# Minibinder variants against a DUF1353 domain-containing protein

The target is a DUF1353 domain-containing protein from a marine sediment metagenome.

Target sequence: MSGFTALLAVSPLDDGEHWRVLRSFGFECDHVGSGIFVRIKAGFITDFASFPKIIWRGLMWWLPGWAKFSKPSPIHDQLYQTHYVEVDDVSGPVEEPVTRKRADDIFLHAMHIAWRHHKSGRAIARMEYWGVRAFGWLGWRFPRGKVTSVSR

Starting binder sequence: QKFELPPEIPDLPDIKNEEIKKVAKAFFSVIESLGIELSPEAKELIKKAIEAAYEIIKAYFEETSAEKIESKAAKAMKKIQKYNLEVLKLLQ

Predicted complex (target, then binder):
């Protein structure tokens, strides 16, 4: 399968809003063989409902579960926390800065791949994309999801 | 090209007053939990941006053409971007 590097394994936190990624997980950007990755280490905290999704979930309360709890969300959260992709090089991966638009475009591509078998997948992906384009700037400027001492 | 939506969605309510307030309140609460204060002016601009965003969702329910949907979404995005720039200035 192009794009995603593993199954998404998460465990919910007690606050009912966040999940911990249990196993390293990633997405190869643009095309197979690009060498450009968004990589998420085990322990990463995601809410599946970043700033843009908080607004969009309020306006799109009818969203199906497969759109709420799926692989594209943590990829987008990782990009919004770090602001870079990893480009594989002979000496190991190199961090390359990305714009918010690039991060959102990667998110759209990930949704098209993840939801390719759902008849409404393209429409919902476009609406989620408009949501992150509209409201993602706060999450980009004031990132959430990094927890230096989850439940200390 | 026909978009297929999830089954059985009620008529879209007018959410300009009640749902926009509810969505905005939730959003403000999250921002404030990060230690960021929002002036009344910033809050009003954010509410206007959410109102404009609802027009994008309406387009997916009301229009039968992807081309028309995209046109309406682009128009709404211009308004949202204008409001967002003003909010960013207020957060400086």
């Amino acid at each position: 399968m192009s794009g995603f590097t593993a199954l998404l394994a998460v465990s919910p936190l007690d606050d009912g809003e966040h999940w911990r990624v249990l196993r390293s997980f990633g997405f190869e950007c643009d095309h197979v063989g690009s060498g450009i990755f968004v990589r998420i280490k085990a322990g990463f905290i995601t809410d599946f409902a970043s700033f843009p999704k908080i607004i969009w979930r309020g306006l799109m309360w009818w969203l199906p579960g497969w759109a709420k709890f799926s692989k594209p969300s943590p990829i987008h959260d990782q990009l919004y926390q770090t602001h870079y992709v990893e480009v594989d090089d002979v000496s190991g991966p190199v961090e390359e800065p990305v714009t918010r638009k690039r991060a959102d475009d990667i998110f759209l591509h990930a949704m098209h791949i993840a939801w390719r078998h759902h008849k409404s997948g393209r429409a919902i992906a476009r609406m989620e994309y408009w949501g992150v384009r509209a409201f993602g700037w706060l999450g980009w400027r004031f990132p959430r999801g990094k927890v230096t001492s989850v439940s200390r | 090209q026909k978009f297929e939506l999830p089954p059985e969605i009620p008529d879209l309510p007018d959410i300009k007053n009640e749902e926009i307030k509810k969505v905005a309140k939730a959003f403000f609460s999250v921002i404030e939990s990060l230690g960021i204060e929002l002036s009344p002016e910033a809050k009003e601009l954010i509410k206007k941006a959410i109102e404009a965003a609802y027009e994008i969702i309406k387009a997916y329910f009301e229009e039968t053409s992807a081309e028309k949907i995209e046109s309406k979404a682009a128009k709404a995005m211009k308004k949202i971007q204008k409001y967002n720039l003003e909010v960013l200035k207020l957060l400086q």

All structures and effects on binding described here are computational predictions, not measurements.

## The helical face around target F135 and W137

The first variant, N84L, is computed to be strongly unfavorable relative to the starting design, which serves as the parent. In helix 3 of the parent, N84 hydrogen-bonds to the backbone of target A134 and rests against target W137. Leucine is similar in size but cannot make that bond, which may be why the variant has no reliably predicted binding arrangement.

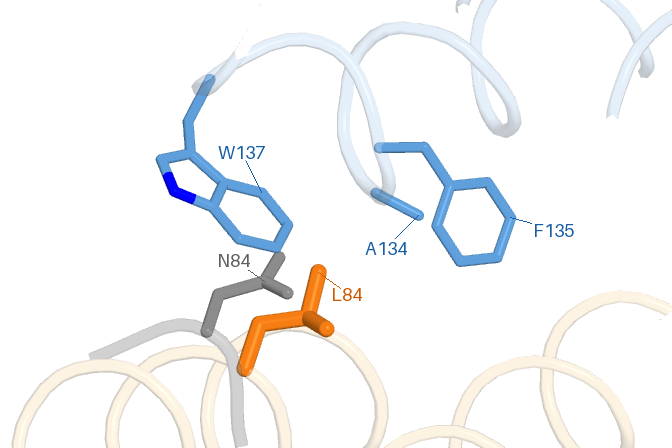
The N84L replacement near target A134, F135 and W137, with the old side chain in gray, the new one in orange and target residues in blue. Dashes in these pictures mark polar contacts in a single prediction; the text goes by what most predictions agree on, which may be fewer bonds.

V30E with A49F underperforms in silico by a wide margin. In the parent, V30 of helix 1 lies against target F51, I54 and R144, while A49 of helix 2 only grazes target F135. The variant cannot be placed on the target with confidence. A charge in a partly hydrophobic patch or crowding by the new ring could each be responsible.

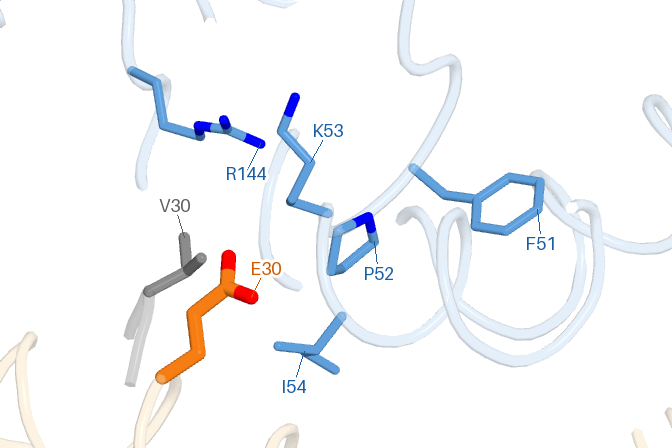
V30E with target F51, I54 and R144.

I50V comes out behind in the prediction. From helix 2, I50 reaches target I55, L59 and F135, whereas valine only brushes the last two. Binder F27 picks up target F135, but V30, L34 and L91 each give up a contact. This hydrophobic patch appears to need the extra carbon of isoleucine.

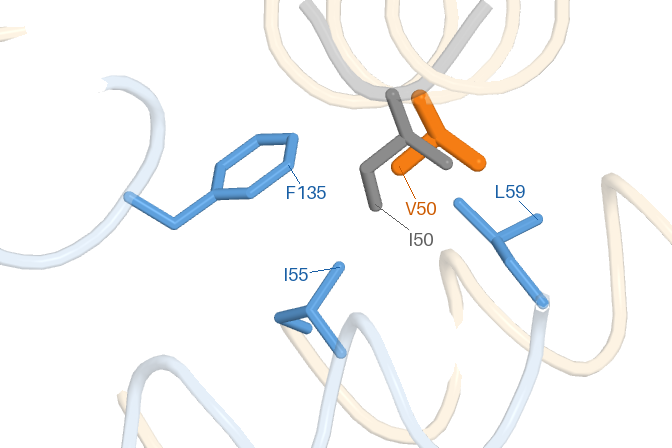
I50V with target I55, L59 and F135.

The combination of F3W, E4L, A53K and L91F is computed to be highly unfavorable. In the parent's N-terminal loop, F3 meets target A123 and E4 skims the same region. Binder A53 sits against target W56 and F135, and L91 against target W137. The variant has no dependable pose. A long, charged lysine between aromatic rings is a plausible cause, though it is not tested alone.

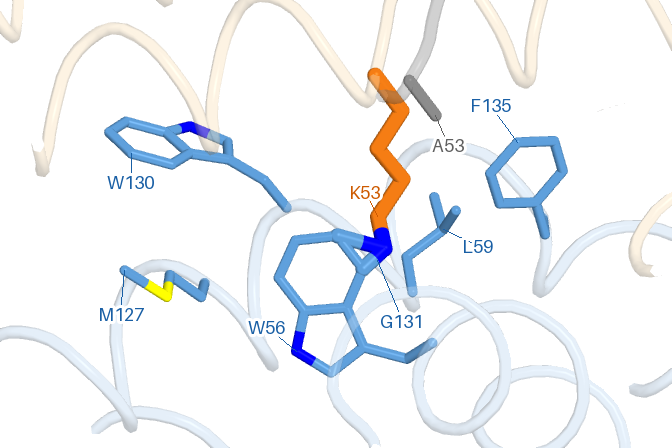
A53K with target residues including W56, W130 and F135.

## Target A123 to M127 and the L59 to W62 segment

Y60F outperforms the parent in silico and is carried forward. Either ring at this helix 2 position lies against target A123, R126 and M127, so the contacts do not explain the gain. One possibility is that the tyrosine hydroxyl, which has no hydrogen bond to the target, is costly to shield from water.

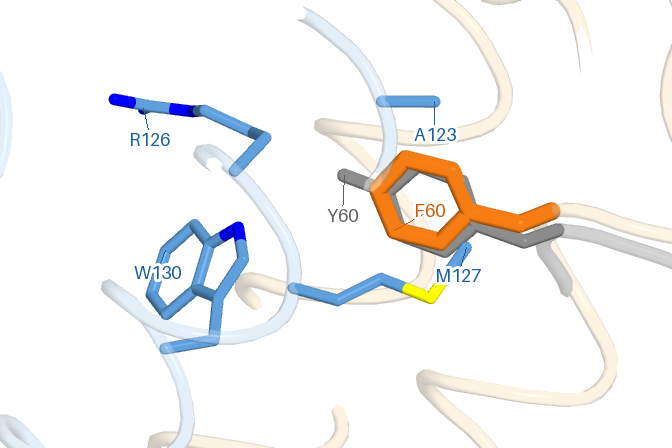
Y60F with target A123, R126, M127 and W130.

Together, E19I and I69V are computed to be favorable, and this variant becomes the parent. In helix 1, E19 has no persistent contact, while I19 lightly touches target L59. Position 69, in helix 3, makes no lasting contact with either side chain. Binder V23 gains target L59 and F60 gains target W130, although P13 loses target W61. A nonpolar residue may suit the neighborhood of target L59, but the two replacements cannot be credited separately.

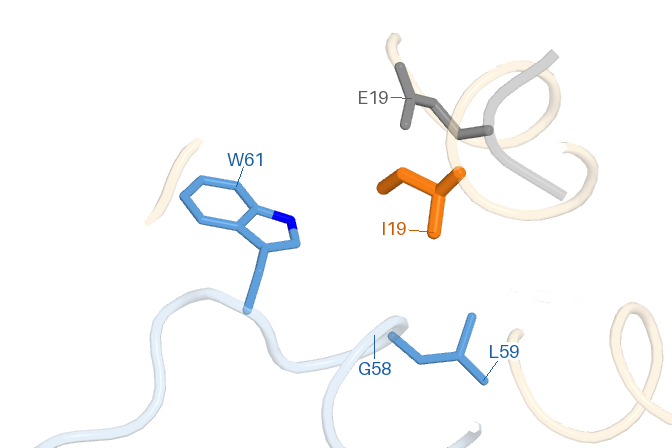
E19I with target G58, L59 and W61.

I57S comes out far behind in the prediction. In helix 2, I57 makes hydrophobic contact with target W56, L59 and M60. Serine stays against target L59 and hydrogen-bonds to its backbone and to target W62, but leaves the other two residues. Binder P6 gains target W61, while F3 comes away from target R122, A123 and R126. In this parent, the new bonds apparently do not make up for the lost packing.

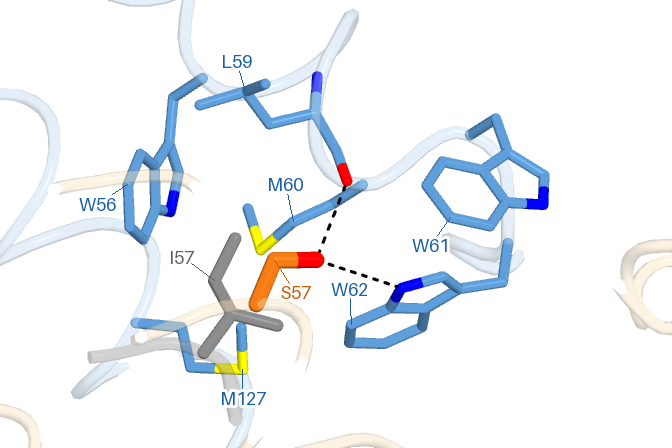
I57S with target W56, L59, M60 and W62.

The next variant combines I57S with F3Y, Q81E and L91I, and it outperforms the parent in silico. All four replacements are carried forward. Binder S57 makes the same hydrogen bonds as before and now touches target M127. Y3 keeps the contacts of F3 with target R122, A123 and R126, and binder E4 and L5 gain backbone hydrogen bonds to target S120. In helix 3, E81 forms a salt bridge with target R133 where glutamine had no stable partner, while I91 has a lighter contact with target W137 than leucine did. Binder V23 and V30 lose some packing.

Serine at 57 thus seems to depend on its context. The retained N-terminal loop and the new salt bridge may offset its cost, but no single replacement is isolated as the cause.

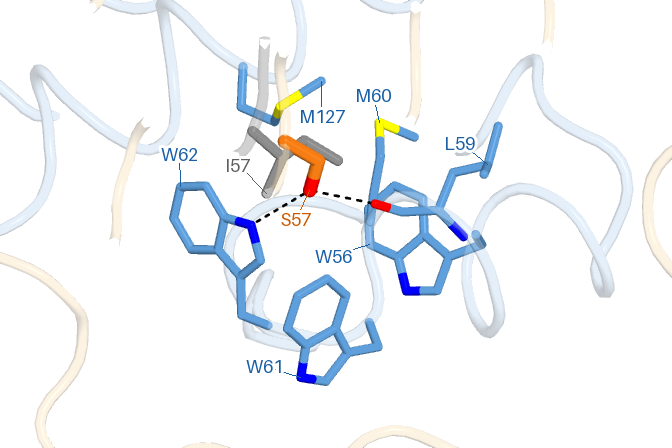
I57S with target L59, M60, W62 and M127.

## Across the aromatic surface, from target W61 to W137

A variant carrying P6I, F27Y, F61D and A73R is computed to be very unfavorable. In the parent, P6 nestles against target W62, S120 and I124, and F27 against target I55, F135, W137 and L138. Binder F61 covers target W61 and W62, and A73 meets target W130.

The variant adopts a different pose. Binder I6 moves to target L108, H109 and H112, Y27 hydrogen-bonds to the backbone of target P52, and D61 and R73 make only glancing contacts far from their original sites. Putting charges against tryptophans may disfavor the original arrangement, although the other replacements could contribute.

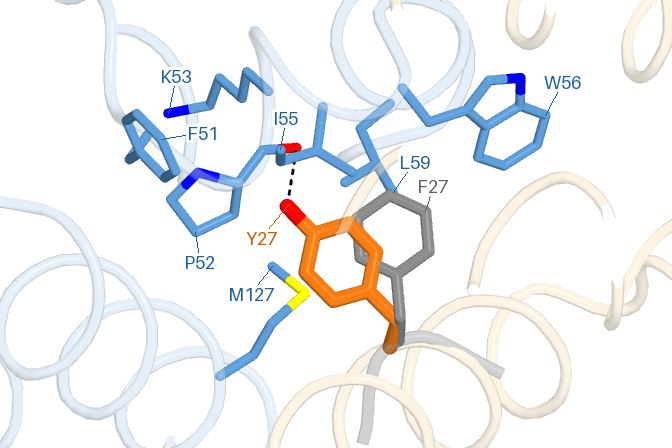
F27Y with target P52, I55, L59 and M127, shown with the old binder laid onto the new pose.

I80Q underperforms heavily in silico. In helix 3, I80 sits against target A134, and with glutamine the prediction settles on no convincing complex. The methyl group of alanine offers nothing to a polar amide, so the site probably calls for a hydrophobic side chain.

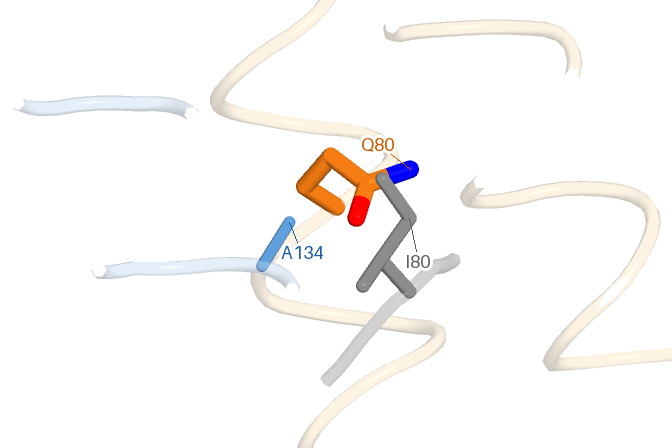
I80Q with target A134.

A49D, I50A, F61I and E70Q together come out a long way behind in the prediction. Binder D49 makes fuller contact with target F135 than alanine did, but A50 loses target L59 and F135. I61 only grazes target W61, where phenylalanine covered both W61 and W62. In helix 3, Q70 stays against target W130 but lacks the hydrogen bond E70 made to it, as well as the salt bridge to target R126. Some contacts appear elsewhere while the N-terminal loop loses others. The penalty may be spread over several of these changes.

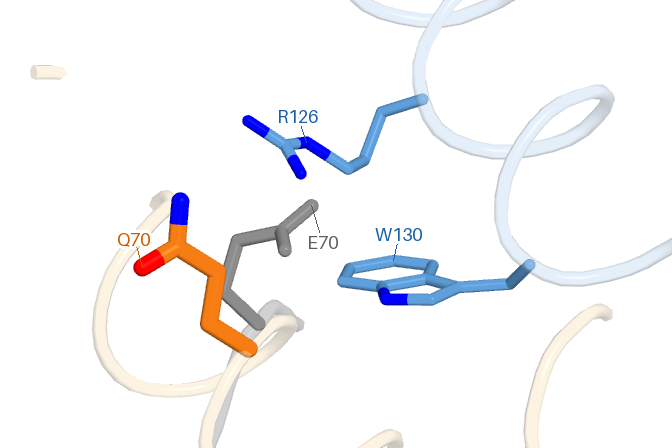
E70Q with target R126 and W130.

## Helix 1 of the binder and target L138

F27H is computed to be roughly neutral, and the parent is kept. Histidine retains target I55 and F135 but not W137 and L138. Those outer contacts of the phenylalanine ring appear dispensable.

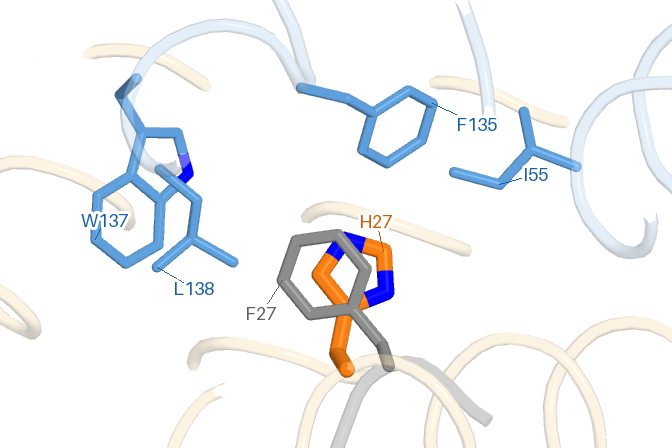
F27H with target I55, F135, W137 and L138.

V30Y comes out about level in the prediction and is not adopted. In this parent, V30 only skims target P52 and L138, and the larger tyrosine settles against L138. Meanwhile, binder E81 loses its salt bridge to target R133, and N84 its hydrogen bond to target W137. The gain and the losses may cancel.

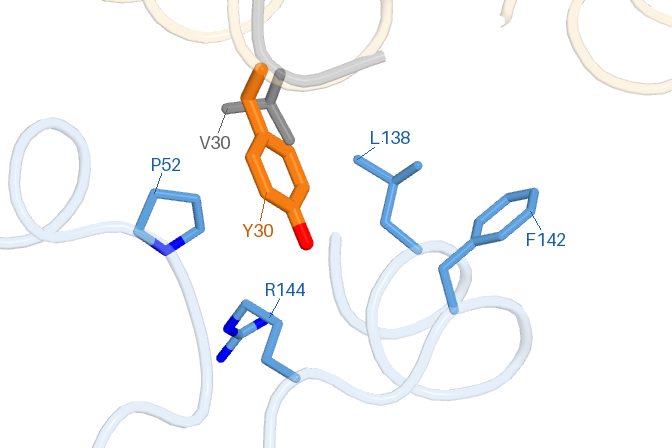
V30Y with target P52, L138, F142 and R144.

F27L with V87F performs much like the parent in silico, so neither is retained. Binder L27 keeps target I55 and F135, as histidine did, and in helix 3 F87 meets target W137, as valine did. The E81 salt bridge and the N84 bond to target W137 again disappear. Position 27 seems not to require an aromatic ring.

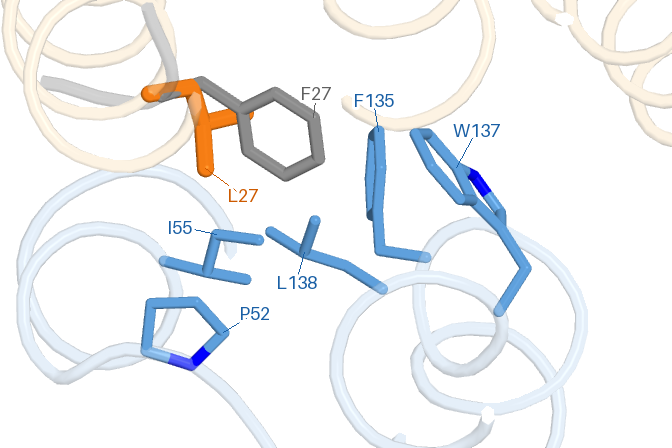
F27L with target I55, F135, W137 and L138.

## The binder's N-terminal loop and helices 2 and 3

L5Y paired with I50V is computed to be unfavorable. Binder Y5 preserves the contact of leucine with target W62 and its backbone bond to target S120, and adds target A123. V50 keeps target F135 but loses L59. Binder P10 and V23 gain contacts, while K58 leaves target W61. Because I50V also fell behind on its own in an earlier parent, it is the likelier cause.

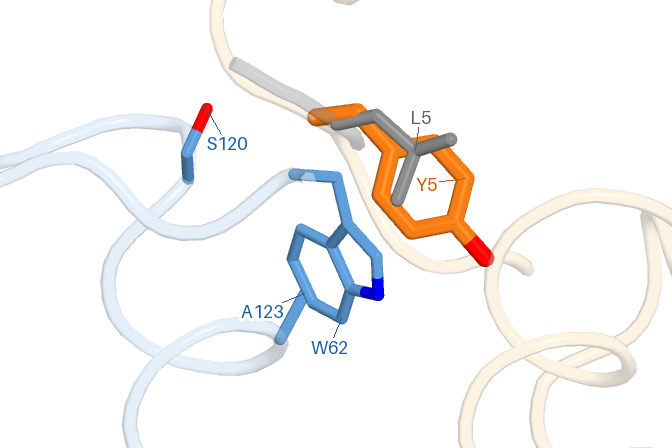
L5Y with target W62, S120 and A123.

D11L with I80S underperforms in silico. In the loop, D11 just reaches target W61, and L11 has no lasting contact. Binder S80 retains only a faint touch on target A134, and K58 again loses target W61. The outcome fits a hydrophobic preference at position 80, as with glutamine, though D11L may share the cost.

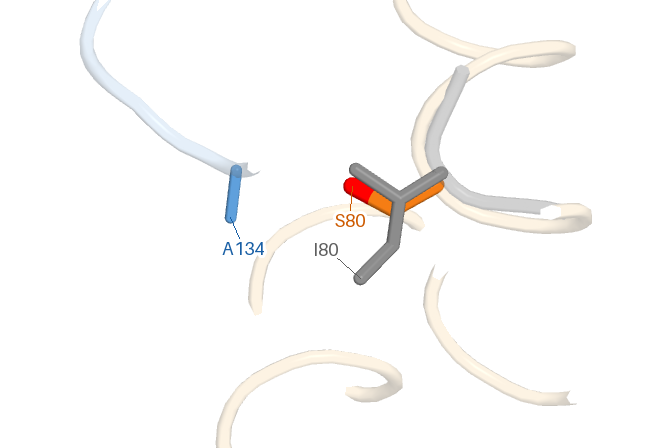
I80S with target A134.

L88W comes out essentially even in the prediction and is not carried forward. Near the end of helix 3, tryptophan keeps the contact of leucine with target W137 and extends to target R141. Binder K58 loses target W61, and E81 its salt bridge. The larger ring seems to be accommodated without a net benefit.

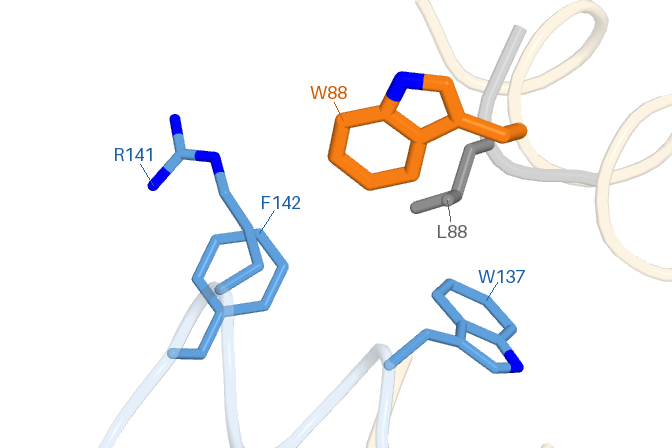
L88W with target W137, R141 and F142.

## What the predictions favor

The best design carries F3Y, E19I, I57S, Y60F, I69V, Q81E and L91I. It comes out far ahead of the starting design in the prediction, with a confidently modelled interface.

Final binder sequence: QKYELPPEIPDLPDIKNEIIKKVAKAFFSVIESLGIELSPEAKELIKKAIEAAYEISKAFFEETSAEKVESKAAKAMKKIEKYNLEVLKLIQ

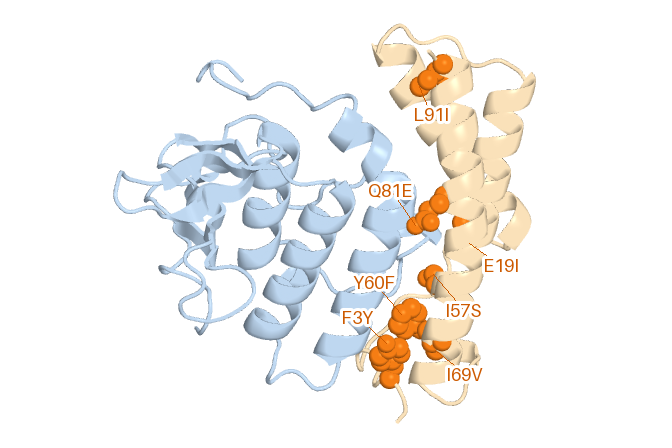
The whole final complex, with the target in pale blue, the binder in pale orange and side chains that differ from the start as orange spheres.

The predictions favor broad hydrophobic coverage of this tryptophan-rich target. The clearest preferences are for binder I50 against target L59 and F135, I80 against target A134, and phenylalanine over tyrosine at 60, beside target A123, R126 and M127. Evidence from combined replacements also supports keeping F61 and P6 against target W62, with small residues at 53 and 73.

Polar groups are favored where they have specific partners. Binder N84 bonds to the backbone of target A134, E70 pairs with target R126, and the N-terminal backbone bonds to target S120. Binder E81 pairs with target R133, although several variants lose that bridge with little computed change. Binder S57 bonds to target L59 and W62, but is favored only alongside Y3, E81 and I91.

Binder positions 27, 30, 87 and 88 tolerate some variation, with no predicted gain from extra bulk at the last three. The changes to avoid are shortening I50, making position 80 polar, removing the amide of N84, introducing S57 alone and, less certainly, placing charges against the target's aromatic rings.